# An antibody Fv against the regulatory protein ArsR

The target was ArsR from Fluviicola, possibly a single domain of it, named for a family of bacterial transcriptional regulators.

Target sequence: MGAIKFANYPQTQIRKSDVARAVSVPARITILKEIIAEGRTNGLYLTEVLRLSQPTIHHHLMVLKSSGLIKGDYFEESYFWYLNSECENELNAISWFLED

Starting Fv: VH: EVQLQESGPSLVKPSQTLSLTCSVTGDSSFFQRWSWIRKFPGNKLEYMGYIGFFKRHKYHPSLKSRISITRDTSKNQHYLQLSSVTTEDTATYYCANFSFSYWGEGTLVTVSA VL: DIVLTQSPATLSVTPGDSVSLSCRASQSGRMMAHWYQQKSHESPRLLIKYISIRYSGIPSRFSGSGSGTDFTLSINSVETEDFGMYFCQQRAKTITTFGGGTKLEIK

Predicted structure:
């Protein structure tokens, strides 16, 4: 468990806060919706879809990863991002942000 | 590589329920939403709806009273049920992932007495 | 619902010709057209997503463009394998819809 300096807050509240932060920016909501639609994504596709720089896309992906909502791994020598299957409760809790 | 295949009866009588299965094989762990599409005689495509997270679904409004899309994640299968069919439901039925980058082979279903 | 109107309904060409297929949406907005090819006895194949992004493995002779309500699929130097149906699609807002299709056939 990473060290998060919160004054006397339960771990469940810290996790909820991290998930809420993950969806507080339109770009990150868009990234999540793209992963849901495609099953997985990569930085190059996201650069084209969002029309943001690669460093900016990378920053957003890192925020999503640290929230636990997404994972990344190599697949056939390319790096892909996909939903964390162990975060069903968190994904359900933010479903309003992911609906159209 | 993801592969989708439709299965079910090719002939259904009017007023009955059409039931189809889509079986997904390969690297399907990346996909979270699955769609059904049909192609009528005359080459018109109609999006029917999807099944997604936690049994969330959305159906074409014209089909809402007759359609059910469900899934069994342990079998990597999703299902289409269309009740009260008429001859106008004769079509080739496809399953696809939500982005339509993978399609099944399609199955022709004829509705006739 | 957003109605997508494709024109022409049929386009007869000789291999080597360059062609453009039109897709017009009934409503304006931030819609992005997606394009599919379907040959006889085959399933649809994704060609272009998000107006202009070629799907993996799609030859560079296929390109897409457009904005607002008007979208175009272009095929530079049609090959014999390109004959078949072409459909546009939108996924905006309410529900996914497909255009009526354009048949590309040999002259």
């Amino acid at each position: 468990m990473g060290a998060i300096k919160f004054a006397n807050y339960p771990q469940t509240q810290i996790r909820k806060s991290d998930v809420a932060r993950a969806v507080s920016v339109p770009a990150r909501i868009t990234i999540l919706k793209e992963i849901i639609a495609e099953g997985r994504t990569n930085g190059l596709y996201l650069t084209e879809v969002l029309r943001l720089s690669q460093p900016t896309i990378h920053h957003h992906l890192m925020v999503l990863k640290s929230s636990g909502l997404i994972k990344g791994d190599y697949f056939e020598e390319s790096y892909f991002w996909y939903l964390n299957s162990e975060c069903e409760n968190e994904l359900n809790a933010i479903s309003w942000f992911l609906e159209d | 590589e993801v592969q989708l295949q439709e299965s079910g009866p090719s002939l259904v009588k009017p007023s009955q329920t059409l039931s189809l299965t889509c079986s997904v094989t390969g690297d399907s762990s990346f996909f979270q939403r699955w769609s059904w599409i049909r192609k009528f005689p005359g080459n018109k495509l109609e999006y029917m709806g999807y099944i997604g997270f936690f049994k969330r679904h959305k159906y074409h409004p014209s089909l809402k009273s007759r359609i059910s899309i469900t899934r069994d994640t342990s079998k990597n299968q999703h299902y289409l049920q269309l009740s009260s069919v008429t001859t106008e439901d004769t079509a080739t039925y496809y399953c696809a992932n939500f982005s339509f980058s993978y399609w099944g082979e399609g199955t022709l279903v004829t509705v006739s007495a | 619902d957003i109605v997508l109107t494709q024109s022409p309904a049929t386009l007869s060409v000789t291999p080597g010709d360059s062609v453009s297929l039109s897709c017009r949406a009934s409503q304006s907005g931030r819609m992005m057209a997606h394009w599919y090819q379907q040959k006889s006895h085959e399933s649809p194949r994704l060609l272009i997503k998000y107006i202009s992004i070629r799907y993996s493995g799609i030859p560079s002779r296929f390109s897409g463009s457009g904005s607002g309500t008007d979208f175009t699929l272009s095929i530079n130097s049609v090959e014999t394998e390109d004959f078949g149906m072409y459909f546009c699609q939108q996924r905006a807002k309410t529900i996914t819809t497909f255009g009526g299709g354009t048949k590309l056939e040999i002259k």

The site centred on a helix end and its adjoining loop, E34 to R40, where acidic side chains lay beside nonpolar ones. Y45, E48 and V49 formed one flank, and Y82, E88, L91, N92 and E99 the other. Numbering runs sequentially along each chain, and residues not marked VH or VL are the target's.

All structures and binding effects described here were computed, and none was measured. Each round was compared with the reference, the best design so far, initially the starting Fv.

## The helix end and its neighbours

Round 1 changed VH F to K at position 98 and was predicted to bind worse. The CDR-H3 ring had rested on A37, a small nonpolar surface with little to offer a charge. The variant could not be placed with confidence.

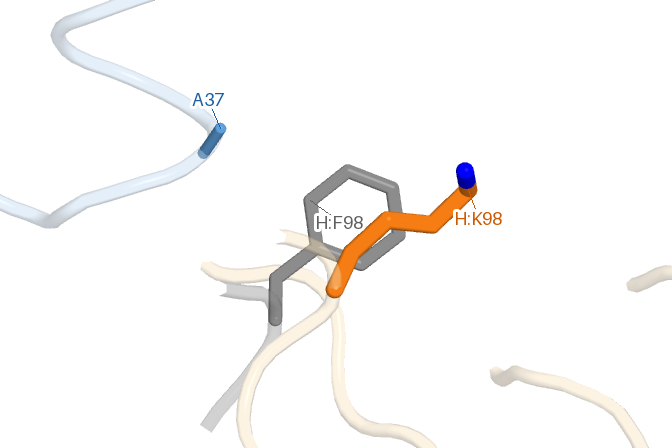
VH F to K at position 98 near A37, with the old side chain gray, the new one orange and target residues blue. The close-ups each come from a single predicted structure, whose polar contacts are dashed; only those that persist from model to model count as bonds in the text.

Round 2 combined VH F to M at position 31, R to Y at 33 and S to I at 99 with VL Y to V at 50. Predicted binding was reduced. VH S99 and VL Y50 had hydrogen-bonded to E38 and E34 respectively, which their nonpolar replacements could not do. With no reliable pose, no one change could be blamed.

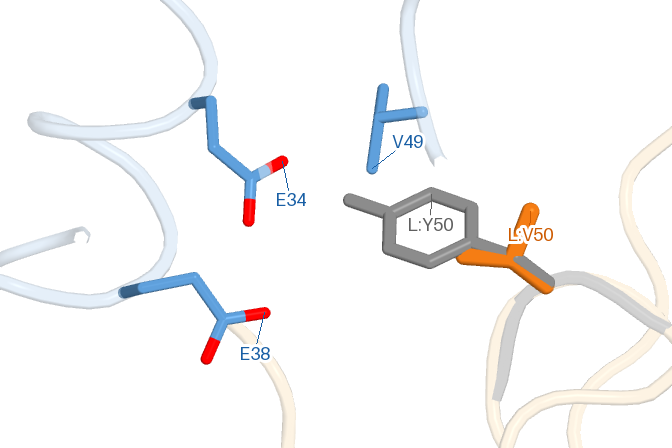
VL Y to V at position 50, overlaid on the earlier pose with E34, E38 and V49.

In round 3, VH F to L at position 30 was predicted to be deleterious. The CDR-H1 ring had lain against G39, R40 and Y82. Leucine's placement was uncertain, but hydrophobicity alone apparently did not replace a broad, flat face.

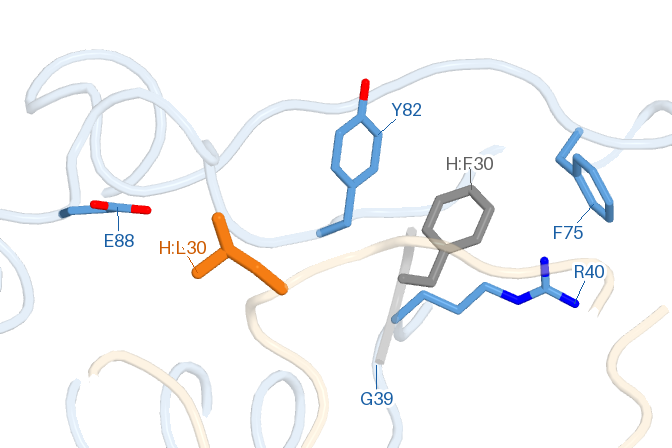
VH F to L at position 30, overlaid on the earlier pose with G39, R40 and Y82.

Round 4, VL K to L at position 49, was expected to give a weaker binder. This framework lysine had formed a salt bridge with E38 and packed against Y45. No dependable pose emerged, and losing the charge was the likely cause.

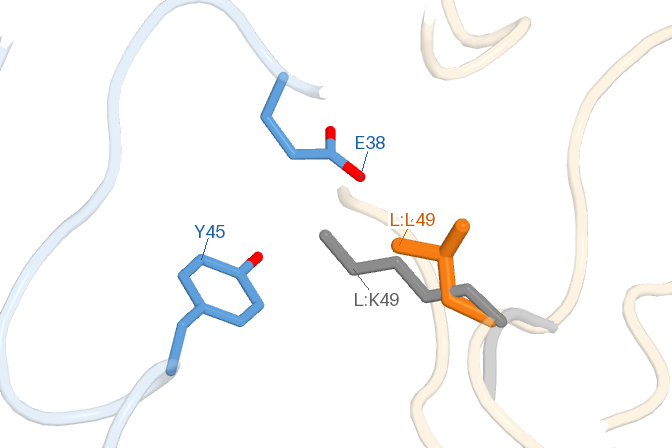
VL K to L at position 49, overlaid on the earlier pose with E38 and Y45.

Round 5 changed VH F to K at positions 30 and 98, F to G at 31 and F to L at 53, and was predicted to be damaging. The rings had covered I36 to R40 and Y82. The binding mode became unclear, perhaps because so much aromatic surface went at once.

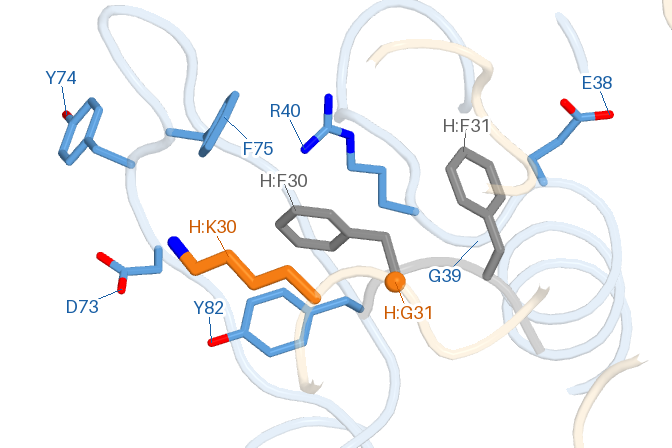
VH F to K at position 30 and F to G at 31, near E38, G39, R40 and Y82.

Round 6 brought VH S to F at position 28, F to L at 31 and 53, and R to K at 56. Predicted binding was again reduced. The lost rings had touched I36, E38 and G39, and the arginine had paired with E99. These conservative swaps came with no trustworthy pose, and their effects could not be separated.

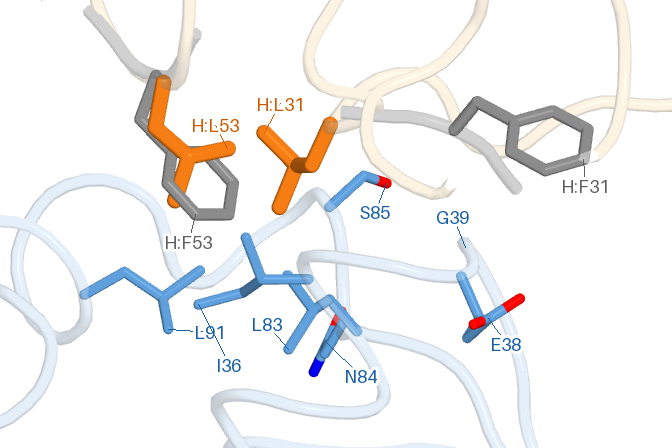
VH F to L at positions 31 and 53, overlaid on the earlier pose with I36, E38 and G39.

Round 7 joined VH F to Y at position 31 and Q to R at 32 with VL K to H at 49 and Y to N at 50, and was predicted to bind worse. The pose was unresolved. Histidine, mostly uncharged, may have been a poor partner for E38, and asparagine may have been too short for E34 and V49.

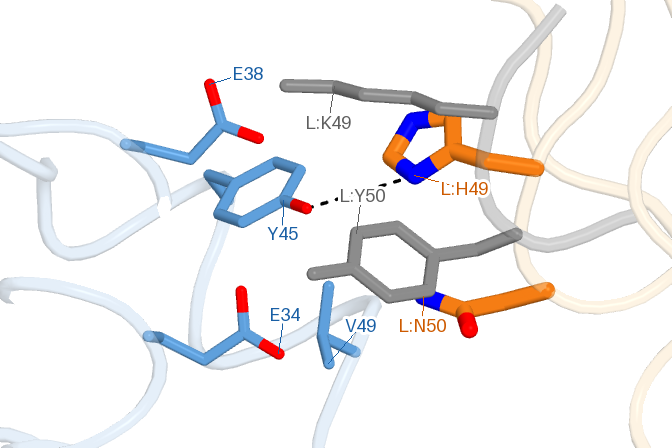
VL K to H at position 49 and Y to N at 50, near E34, E38, Y45 and V49.

Round 8 changed VH S to F at position 99, and a weaker binder was expected. Serine had hydrogen-bonded to E38 at close quarters. A bulky ring without a hydroxyl probably suited that spot poorly, though no firm pose showed it.

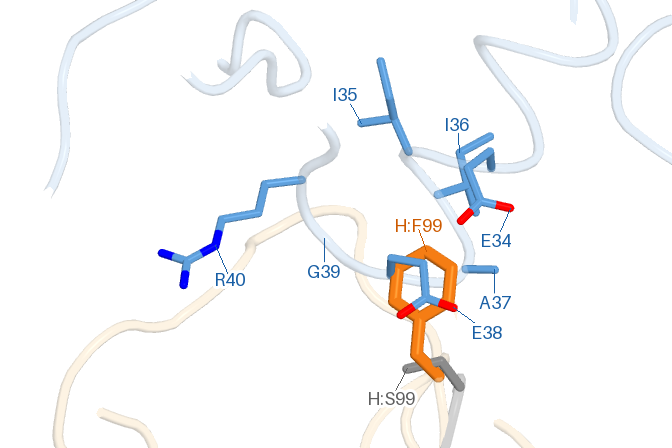
VH S to F at position 99, overlaid on the earlier pose with A37 and E38.

## The I36 patch and the Y45 flank

In round 9, VH R to A at position 33 was predicted to be beneficial and became the reference. Arginine had lain against nonpolar I36 without a salt bridge to the target, while alanine made no steady contact. Elsewhere, VL R91 gained a salt bridge with E38 and VL I53 reached L44, although VH E1 approached the like-charged E76. Removing a bulky, unpaired charge may have let the Fv settle.

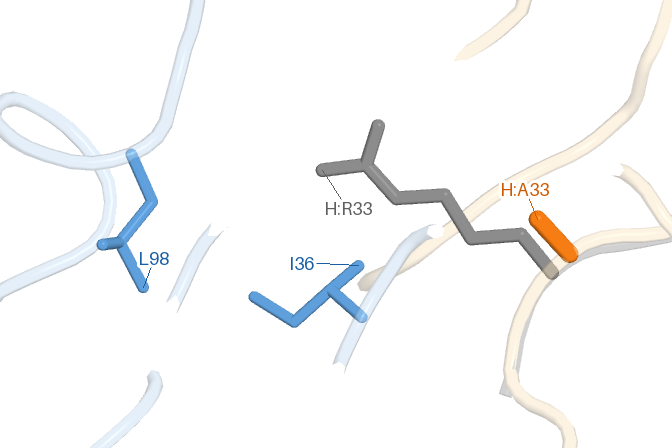
VH R to A at position 33, near I36 and L98.

Round 10, VL Y to R at position 55, was predicted to bind far worse, and no credible pose remained. The CDR-L2 tyrosine had only grazed Y45, too little to explain the loss. It may have supported the loop itself.

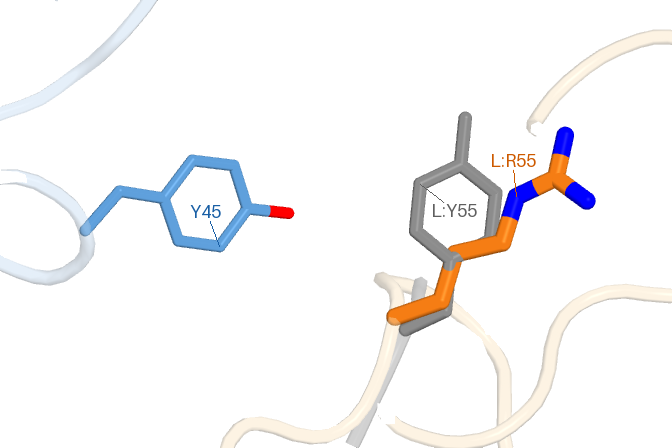
VL Y to R at position 55, overlaid on the earlier pose with Y45.

Round 11 combined VH F to Y at position 31 and R to K at 56 with VL Y to K at 50 and I to T at 53. It was predicted to be deleterious. VL Y50 had hydrogen-bonded to E34 and E38 and, with VL I53, covered the flank from L44 to V49. Losing that packing was one possible cause, but the pose was uncertain.

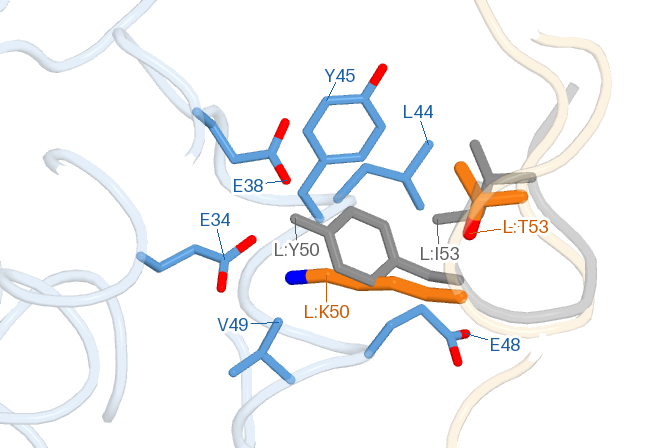
VL Y to K at position 50 and I to T at 53, overlaid on the earlier pose with E34, E38, Y45 and V49.

## The CDR1 loops and the acidic centre

Round 12 changed VH S to F at position 28 alone, and predicted binding was essentially unchanged. Neither side chain held a steady contact, although VH F54 gained packing on I36 and L98. The reference was kept.

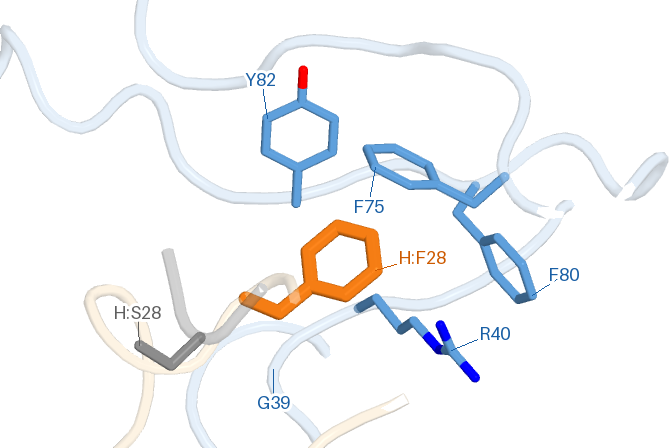
VH S to F at position 28 near G39, R40, F75 and Y82, with the old binder overlaid on the new pose.

In round 13, VL R to S at position 91 was predicted to be damaging. The CDR-L3 arginine had formed salt bridges with E34 and E38, whereas serine made no lasting contact. The pose shifted, and new hydrogen bonds from VH S99 to the A37 backbone and VH S101 to E38 apparently did not compensate.

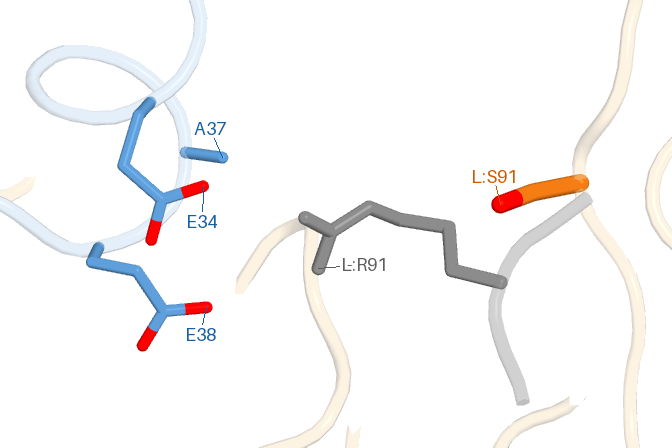
VL R to S at position 91, near E34, A37 and E38.

Round 14, VL R to H at position 30, was predicted to be neutral and was not kept. Arginine had only brushed V49 and R51, so little was lost when histidine made no steady contact.

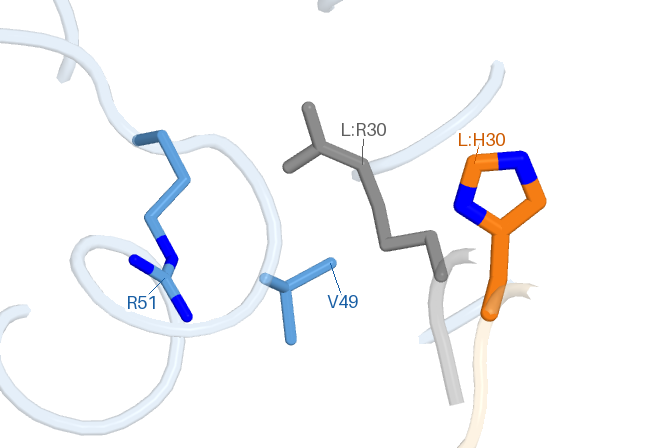
VL R to H at position 30, near V49 and R51.

Round 15 changed VH F to M at position 31 and was predicted to be tolerated, without displacing the reference. Packing on G39 disappeared, as did that of VH F53 on I36 and VH R56 on E99. A new hydrogen bond from VL R30 to the E48 backbone, and the separation of VH E1 from E76, may have offset this.

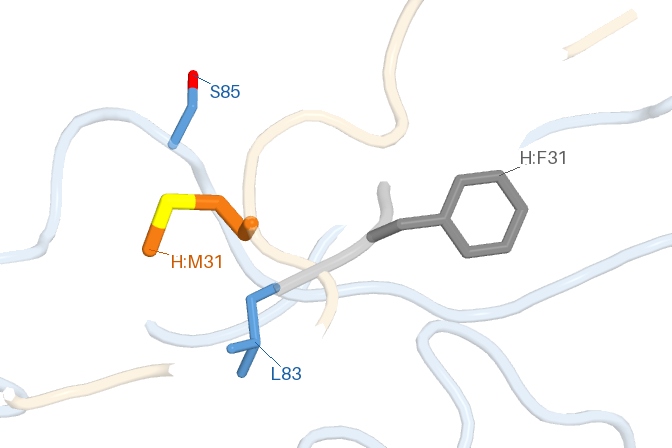
VH F to M at position 31 near L83 and S85, with the old binder overlaid on the new pose.

## The rims of the interface

Round 16 combined VH S to F at position 28 and S to L at 29 with VL S to D at 52 and Y to W at 55. Predicted binding was improved, and all were carried into the new reference.

The pose shifted. VH F28 now packed on G39, R40, F75, F80 and Y82, while VH F30 left Y82 for S85 and VH F31 reached L83 and L91. VH L29 made no steady contact. Where the old VL residues had only skimmed the target, VL D52 paired with R51 and VL W55 lay against E38 and Y45. No single change could be credited, and VH F28 alone had been predicted to be neutral.

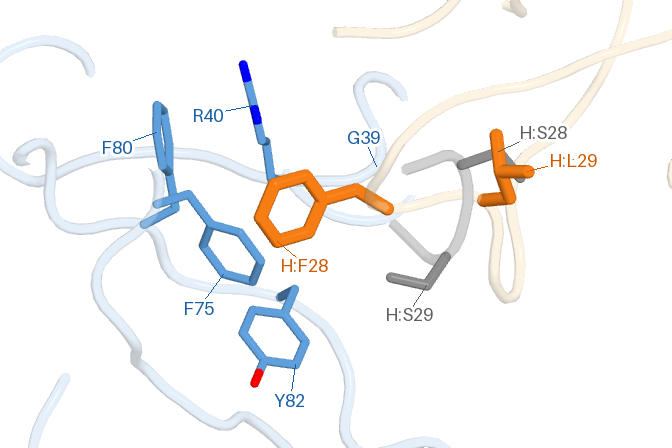
VH S to F at position 28 and S to L at 29 near R40, F75, F80 and Y82, with the old binder overlaid on the new pose.

Round 17 changed VH Y to K at position 102, was predicted to bind far better, and became the reference. Tyrosine had scarcely reached E38, and lysine held no steady contact. VH F30 gained packing on L83, E88 and L91, while hydrogen bonds from VH Q32 to the E38 backbone and VH R56 to S95 were lost. Added positive charge near an acidic site may have helped, but the contacts did not explain so large a gain.

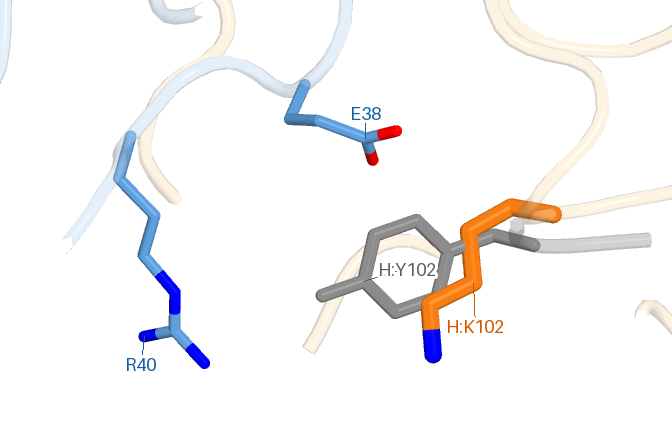
VH Y to K at position 102, near E38 and R40.

## What ArsR asked of a binder

The round 17 design was the best overall, with a confidently modelled interface and predicted binding far better than the start. It carried VH F28, L29, A33 and K102, and VL D52 and W55.

Final Fv: VH: EVQLQESGPSLVKPSQTLSLTCSVTGDFLFFQAWSWIRKFPGNKLEYMGYIGFFKRHKYHPSLKSRISITRDTSKNQHYLQLSSVTTEDTATYYCANFSFSKWGEGTLVTVSA VL: DIVLTQSPATLSVTPGDSVSLSCRASQSGRMMAHWYQQKSHESPRLLIKYIDIRWSGIPSRFSGSGSGTDFTLSINSVETEDFGMYFCQQRAKTITTFGGGTKLEIK

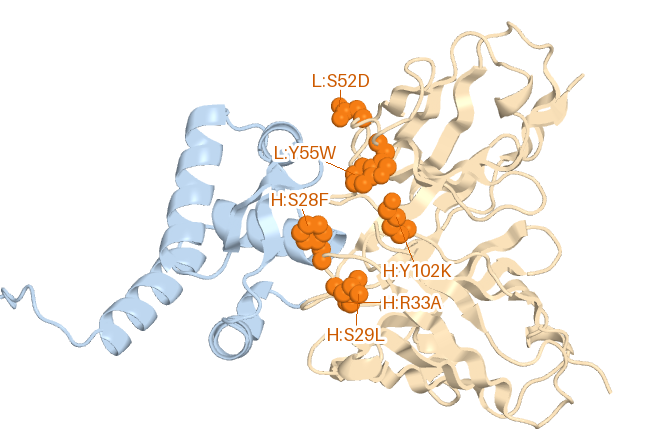
The final complex, with the target pale blue, the binder pale orange and side chains differing from the start as orange spheres.

The predictions favored positive charges and small hydrogen-bond donors around E34 and E38, notably VL K49 and VH S99. They also favored VL R91, although its salt bridges were not among the final contacts. Aromatic rings were preferred at VH 98 over A37, VH 30 against L83 and L91, and VL 55 beside Y45. VH F28 on F75 and Y82, VL Y50 on E34 and V49, and the salt bridges of VL D52 to R51 and VH R56 to E99 completed the main contacts, though none was shown to help in isolation.

The models preferred alanine to arginine at VH 33 and lysine to tyrosine at VH 102, and tolerated the single changes tried at VH 31 and VL 30. They argued against removing the positive partners of E38, adding a ring at VH 99, trading VH F30 for leucine, or replacing the rings at VH 98 and VL 55 with positive charges.